# Tuning a helical minibinder against a response regulator domain

The starting design is a 64-residue minibinder that lays its first two helices against the target, a response regulatory domain-containing protein from Alphaproteobacteria.

Target sequence: MTERRRSRPPLILVVDDEAPLRMLAADIFEDAGYEVIAAASGPEALVLLNTRSDVRAVVTDVQMPGDPDGLGLARAFRERCPDCAIVVVSGRALPSAQELAADAAFMAKPYDTREIVATVDRLLAPTA

Starting binder sequence: MKKSREATEILLEMFLVKMKVNLSSKRKKRKLRKVAEEIEKKEPEYSPEFRKRVKILMKILDEQ

The predicted pose of the binder on its target:
């Protein structure tokens, strides 16, 4: 487990049904040193989560066509990985506490690219 | 009804400006071109003013 020059390259799943946003978000996390895979919908993201057990973080938009949406996806991921990072982004108002997965962060669009990377860094850091 | 179009356009523009700073990278230029192509496919979801700014960015890339 070991210390290579990339001692912390966790795998992030980026989910957004808008291809330009999905592509740009992947680029930002890749530049930060993460490995990234991407999905265009909640159902596609669930398929990826079922085949990749090494996903450590999900960054998902809330409103996406299909079932689950981003909030449902976040809850499903939390059930599988209690200590993984979850960031939910939206151009709308905050979701209710009942809708948001436990210990997930919410960020409104437009978000600062450094801030969202720092948020994922913080959520993945071992603190307790 | 996915999300506010204005907030999406602002976020896309912030990302595009970030990528533009790295224009010397062929990988980044290729990514930026693909993003611009996807933005054009989303007619009429994006404002004419935003799409014009994206076209100006692509013209700058073509001059490299």
């Amino acid at each position: 487990m070991t210390e290579r020059r990339r001692s912390r390259p966790p795998l992030i799943l980026v989910v957004d049904d808008e291809a330009p946003l999905r592509m740009l978000a992947a680029d930002i996390f890749e530049d930060a040193g993460y490995e990234v895979i991407a999905a265009a919908s909640g159902p596609e993201a669930l398929v990826l989560l079922n085949t990749r057990s090494d996903v450590r973080a999900v960054v998902t938009d809330v409103q996406m066509p299909g079932d689950p949406d981003g909030l449902g996806l976040a809850r499903a991921f939390r059930e599988r990985c209690p200590d993984c990072a979850i960031v939910v982004v939206s151009g709308r108002a905050l979701p209710s506490a009942q809708e948001l997965a436990a210990d997930a962060a919410f960020m409104a669009k437009p978000y600062d690219t450094r801030e969202i990377v720092a948020t994922v860094d913080r959520l993945l850091a071992p603190t307790a | 009804m996915k999300k506010s179009r204005e907030a999406t356009e602002i976020l896309l523009e912030m990302f595009l400006v970030k990528m533009k700073v790295n224009l010397s990278s062929k990988r980044k230029k290729r990514k930026l071109r693909k993003v611009a192509e996807e933005i054009e496919k989303k007619e009429p979801e994006y404002s004419p003013e935003f799409r014009k700014r994206v076209k100006i960015l692509m013209k700058i890339l073509d001059e490299q």

Binder helix 1 runs across the target's L21, L24 and I28 and its K109 to Y111 loop. Helix 2 covers target P20 and M23, while binder K28 and K31 form salt bridges with the acidic patch of target D27, E30 and D31.

All structures and binding effects here are model predictions, so experiments might show otherwise. Each design mutates the running best, initially the starting design, and is compared with it.

## K34T/I39V

Problem: What happens when K34T/I39V shortens two side chains in helix 2?

Solution: The design is predicted to bind worse and is set aside. Binder K34 originally rests against target M23, and I39 against target P20. Shorter replacements may cover these residues poorly, but the model cannot place the variant reliably.

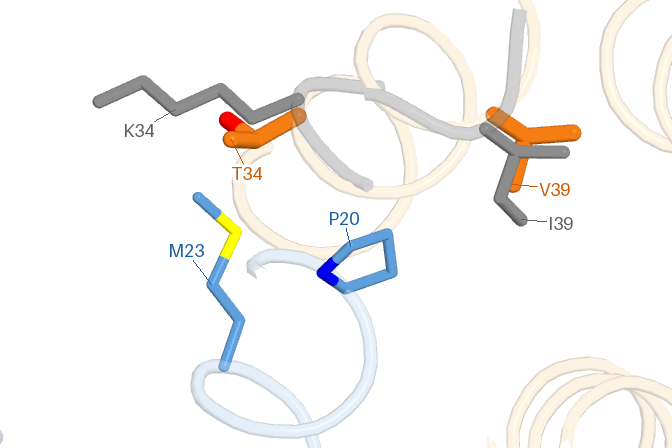
K34T/I39V near target P20 and M23, with old side chains gray, new ones orange and target residues blue. Here and below, any dashes link polar atoms that lie close in one sampled model; some don't hold up in repeat predictions, and the text doesn't count them.

## L11Q

Problem: How does L11Q, a polar substitution in helix 1, fare?

Solution: It is expected to enhance affinity and becomes the running best. Glutamine gives up leucine's contact with target K109, keeps L21, P110 and Y111, and hydrogen-bonds to the Y111 backbone. That bond, which leucine's side chain cannot make, probably explains the gain.

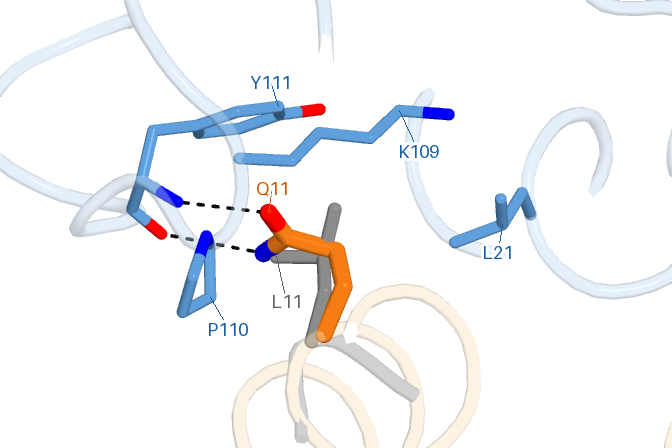
L11Q beside target L21, K109, P110 and Y111.

## Q11L/K28F

Problem: What follows from Q11L/K28F, which adds a hydrophobic residue to each contacting helix?

Solution: Predicted binding is far worse, with no dependable placement. The new side chains can make neither the hydrogen bond to target Y111 nor the salt bridges to target D27 and D31. Either loss could matter.

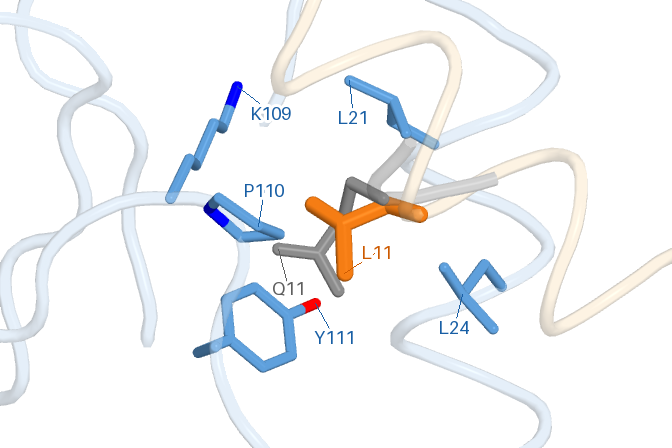
Q11L with target L21, L24, K109, P110 and Y111.

## Q11F/L12Y/K18Y

Problem: How do the aromatic rings of Q11F/L12Y/K18Y affect helix 1?

Solution: They are predicted to be very harmful, and the binder's position becomes uncertain. Q11's hydrogen bond is sacrificed, and the rings may crowd the places where L12 meets target P20 and L21 and where K18 meets target I28.

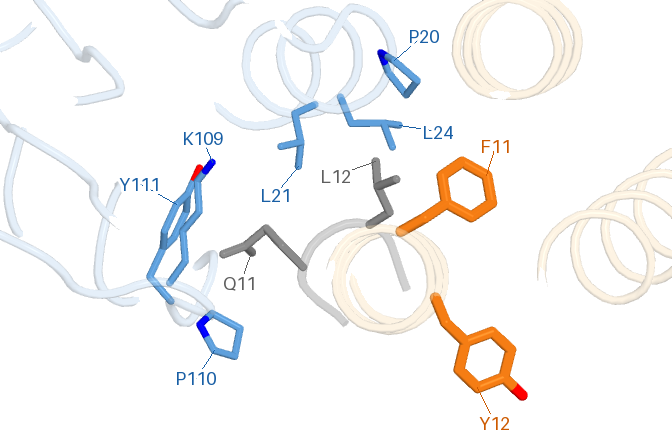
Q11F/L12Y, overlaid on the earlier design's pose, with target P20, L21, L24 and K109 to Y111.

## T8V/F15M/K18R

Problem: What does T8V/F15M/K18R do along helix 1?

Solution: This design ranks better and becomes the running best. V8 reaches target E18 as well as L21. Flexible M15 lets go of target L21 but retains L24, A25, I28, Y111 and T113. R18 hydrogen-bonds to target T113, though it still sits near the like charge of target R114. Their separate contributions are unknown.

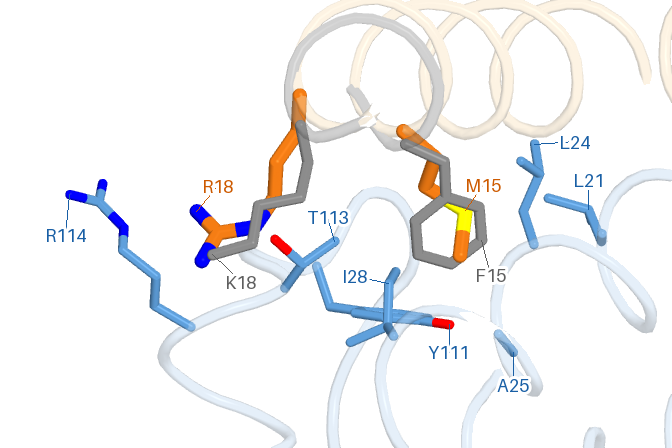
F15M/K18R among target L21, L24, A25, I28, Y111, T113 and R114.

## I39V

Problem: What is the effect of I39V alone in helix 2?

Solution: It is expected to reduce affinity and is dropped. Valine still touches target P20, but with one carbon fewer it plausibly covers the proline ring less fully.

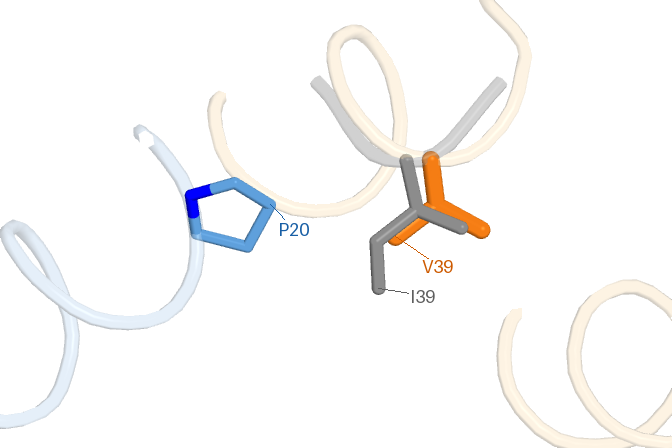
I39V next to target P20.

## A7D/M15Y/K31H/V35G

Problem: How does A7D/M15Y/K31H/V35G, spread over both contacting helices, compare?

Solution: It ranks far worse and yields no trustworthy complex. Glycine removes the side chain lying against target P20, M23 and L24, and can loosen a helix. Mostly neutral histidine poorly replaces lysine beside target D27 and E30. Tyrosine puts a hydroxyl into a hydrophobic patch, while position 7 only grazed target K109. No single cause is isolated.

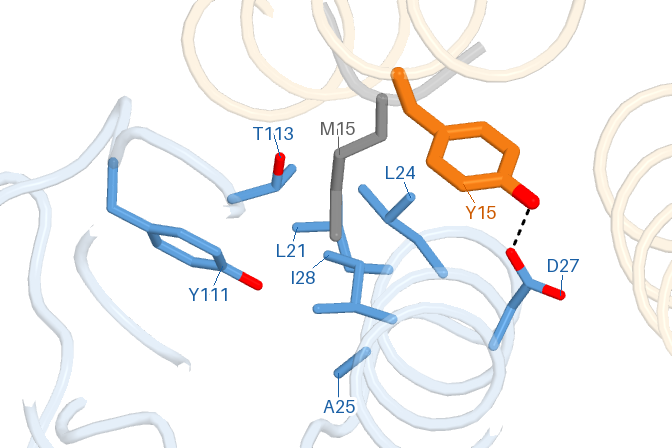
M15Y with target L21, L24, A25, D27, I28, Y111 and T113.

## S4E/L12M

Problem: What comes of S4E/L12M, early in helix 1?

Solution: The pair is predicted to improve binding and joins the running best. Serine had no steady partner, whereas E4 lies against target G91 and forms a salt bridge with R92. M12 adds target E18 to P20 and L21. Binder R18 also trades its hydrogen bond to target T113 for salt bridges with D27 and D31, escaping the nearby R114 charge. Any of these shifts could help.

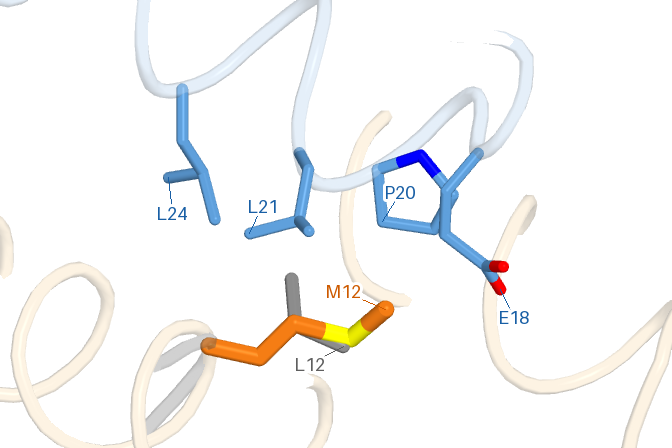
L12M beside target E18, P20, L21 and L24.

## Y46W

Problem: What does Y46W change in the loop after helix 2?

Solution: It is predicted to be harmless but no improvement, so tyrosine stays. Tryptophan loses the hydrogen bond to target E18 and merely brushes that residue, and binder V8 and M12 lose touch with it too. These contacts seem dispensable here.

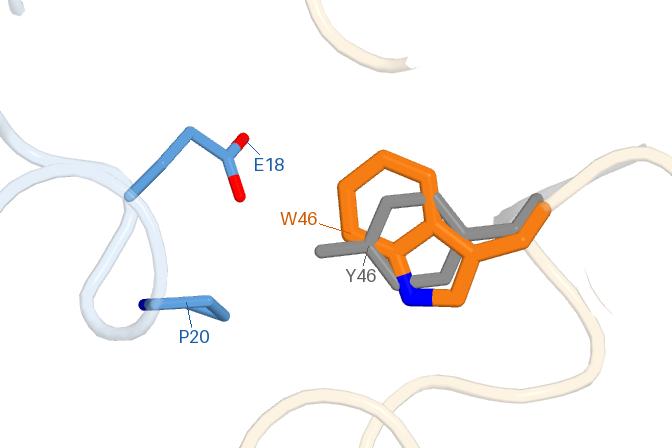
Y46W near target E18 and P20.

## R5Q/K31R/E38L/Y46L

Problem: How does the scattered set R5Q/K31R/E38L/Y46L perform?

Solution: Affinity is expected to fall sharply. R31 preserves the salt bridges to target D27 and E30, and L38 adds target A19 to P20 and M23. However, target E18 loses both R5's salt bridge and Y46's hydrogen bond. Since Y46W was tolerated, losing R5, or both partners together, is the likelier cause.

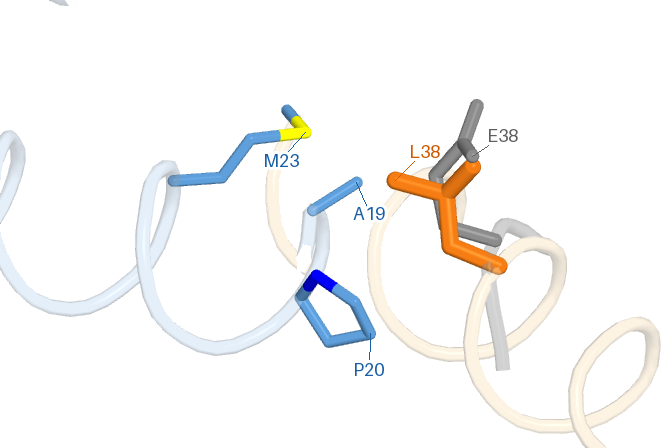
E38L with target A19, P20 and M23.

## M15F/V35A

Problem: What results from M15F/V35A, which enlarges a helix 1 residue and shrinks one in helix 2?

Solution: The design is predicted to bind much worse. F15 touches more of the target than methionine, adding L21, Y111 and T113, but A35 keeps only target L24 and abandons P20 and M23. A gap at position 35 is plausible, though phenylalanine may share the blame.

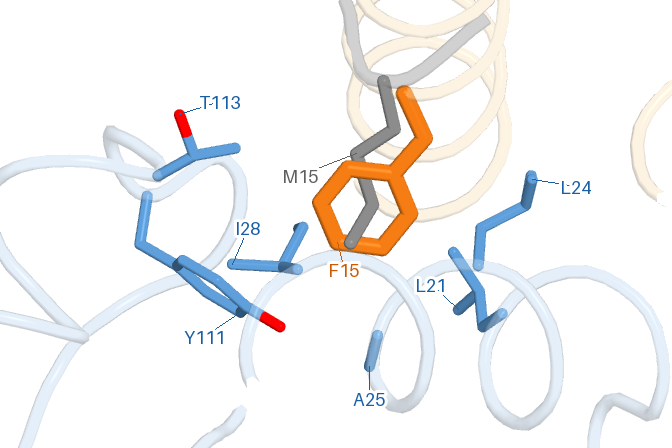
M15F among target L21, L24, A25, I28, Y111 and T113.

## I10M/K28L/V35L

Problem: Where does I10M/K28L/V35L, with all three replacements hydrophobic, rank?

Solution: It ranks far worse, and its binding mode is unresolved. L28 cannot form salt bridges with target D27 and D31. M10 and L35 may also fit differently where their predecessors met target P110 and target P20, M23 and L24, respectively.

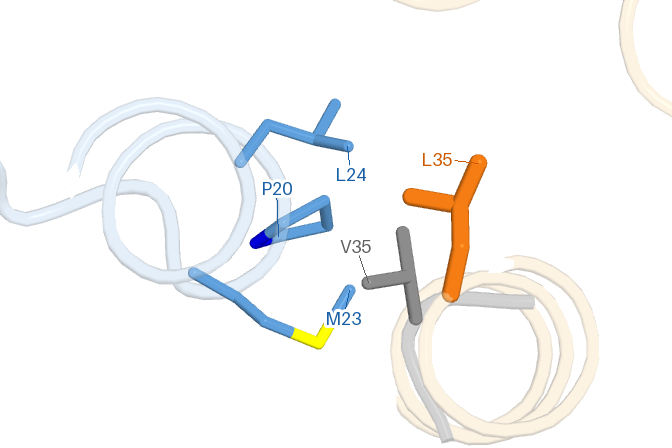
V35L near target P20, M23 and L24.

## Q11L/L16V/E38D/I39V

Problem: What does Q11L/L16V/E38D/I39V do across helices 1 and 2?

Solution: It is predicted to impair binding severely, leaving no reliable placement. It removes Q11's hydrogen bond and shortens side chains facing target L24, M23 and P20. Earlier single mutations already favor Q11 over leucine and I39 over valine, so the costs may accumulate.

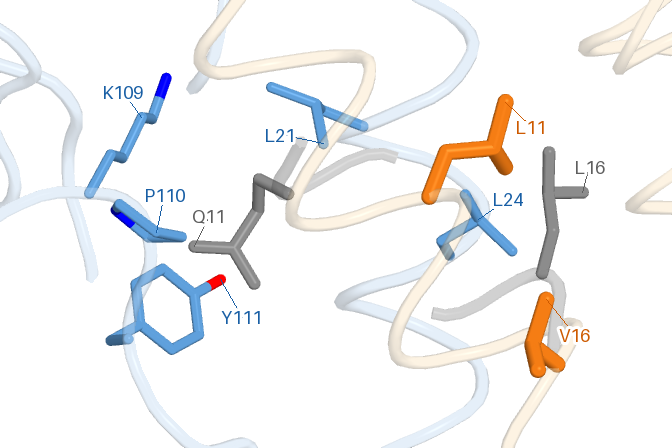
Q11L/L16V, overlaid on the earlier design's pose, with target L21, L24 and K109 to Y111.

## V35I/K42R/R51Q/I60E

Problem: How does V35I/K42R/R51Q/I60E, in helices 2 and 3, turn out?

Solution: The set is predicted to be helpful and gives a new running best. I35 retains target P20, M23 and L24, perhaps filling the space better while keeping valine's branching near the backbone. K42 only skimmed target D17, whereas R42 rests against P20. Positions 51 and 60 have no steady target partners before or after. No mutation can be credited alone.

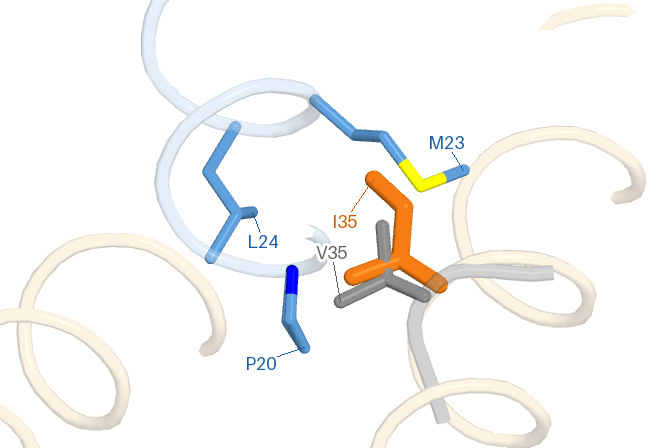
V35I beside target P20, M23 and L24.

## E9Q/I10R/I39L

Problem: What happens with E9Q/I10R/I39L in the two contacting helices?

Solution: The design is predicted to bind worse. Position 9 stays out of contact, R10 still meets target P110, and L39 still meets target P20. Binder R42 gains a salt bridge to target E18, but contacts fade between M12 and target L24, E38 and target M23, and Y46 and target E18. The fit may be looser.

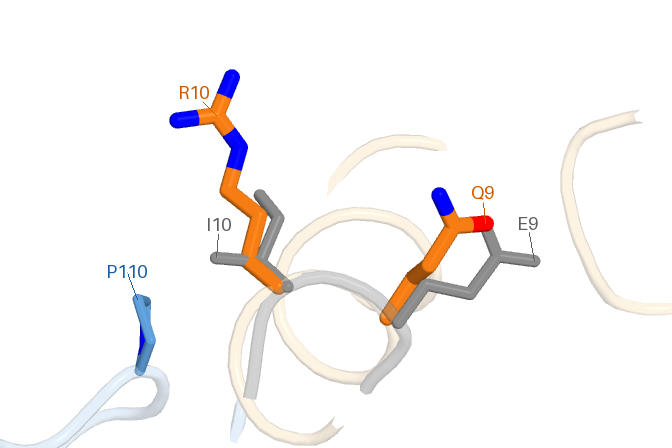
I10R and E9Q with target P110.

## K28A

Problem: What does trimming a helix 2 lysine with K28A do?

Solution: The mutation is expected to reduce affinity and is not kept. Alanine loses the salt bridges to target D27 and D31, and a new contact between binder M19 and target L24 does not compensate. A positive charge appears useful here, consistent with the designs containing F28 and L28.

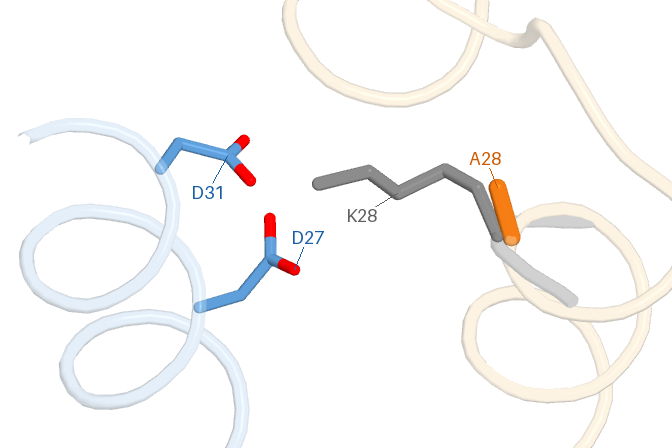
K28A near target D27 and D31.

## I10R/M19L

Problem: How does I10R/M19L in helix 1 compare?

Solution: It ranks worse, although binder R42 again gains a salt bridge to target E18. M19 lay against target D27, while L19 only grazes D27 and L24. R10 keeps target P110, but both designs containing it lose ground, hinting that isoleucine suits the proline better.

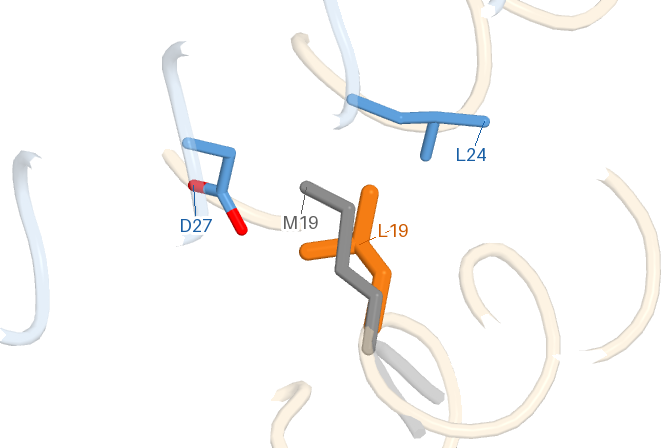
M19L with target L24 and D27.

## M14I/N22R/E43F

Problem: What is the effect of M14I/N22R/E43F in helices 1 and 2?

Solution: Predicted binding improves, and all three mutations are kept. Position 14 still only brushes target P110 and Y111, exchanging D112 for T113. R22 comes faintly within reach of target D31, and position 43 has no steady partner. These contacts do not explain the gain.

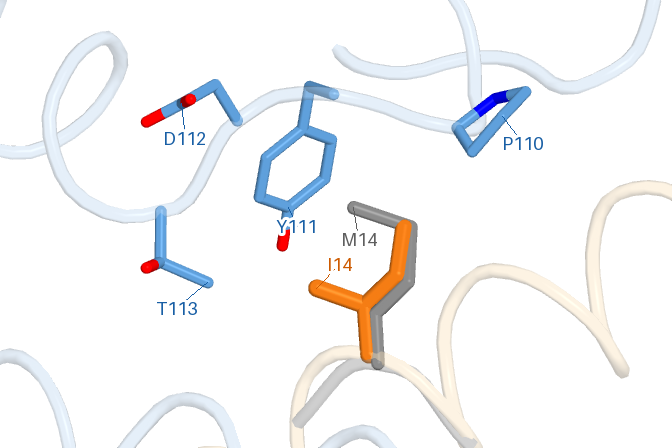
M14I near target P110, Y111, D112 and T113.

## What this target wants

The last design is the overall best, ranking far better than the start, with a confidently predicted interface.

Final binder sequence: MKKEREAVEIQMEIMLVRMKVRLSSKRKKRKLRKIAEEIEKRFPEYSPEFQKRVKILMKELDEQ

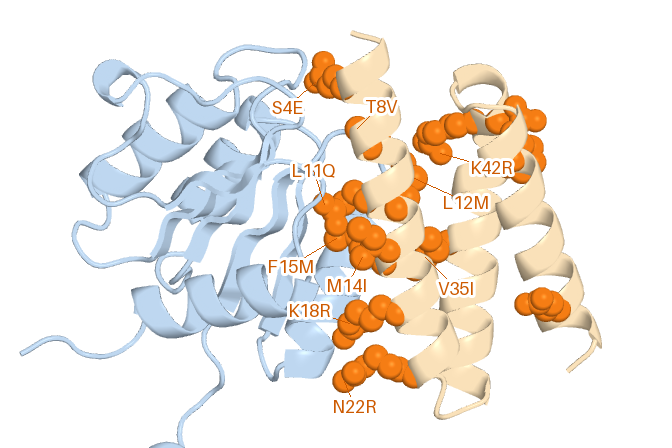
The final complex, with the target pale blue, the binder pale orange and mutated side chains as orange spheres.

The predictions favor a hydrophobic center: binder M12 and M15 over the target's P20 to I28 helix, and I35 and I39 around target P20. Binder Q11 adds a hydrogen bond to the target Y111 backbone, with I10 alongside on P110.

Around this center, they favor complementary charges: binder E4 for target R92, R5 for target E18, and R18, K28 and K31 for the acidic patch of target D27, E30 and D31.

Single mutations give the clearest support, for Q11, K28 and I39. The predictions argue against leucine at 11, removing the charge at 28 and shortening 39. More tentatively, from combined mutations, they disfavor small residues at 35, arginine at 10 and stripping target E18 of its polar partners.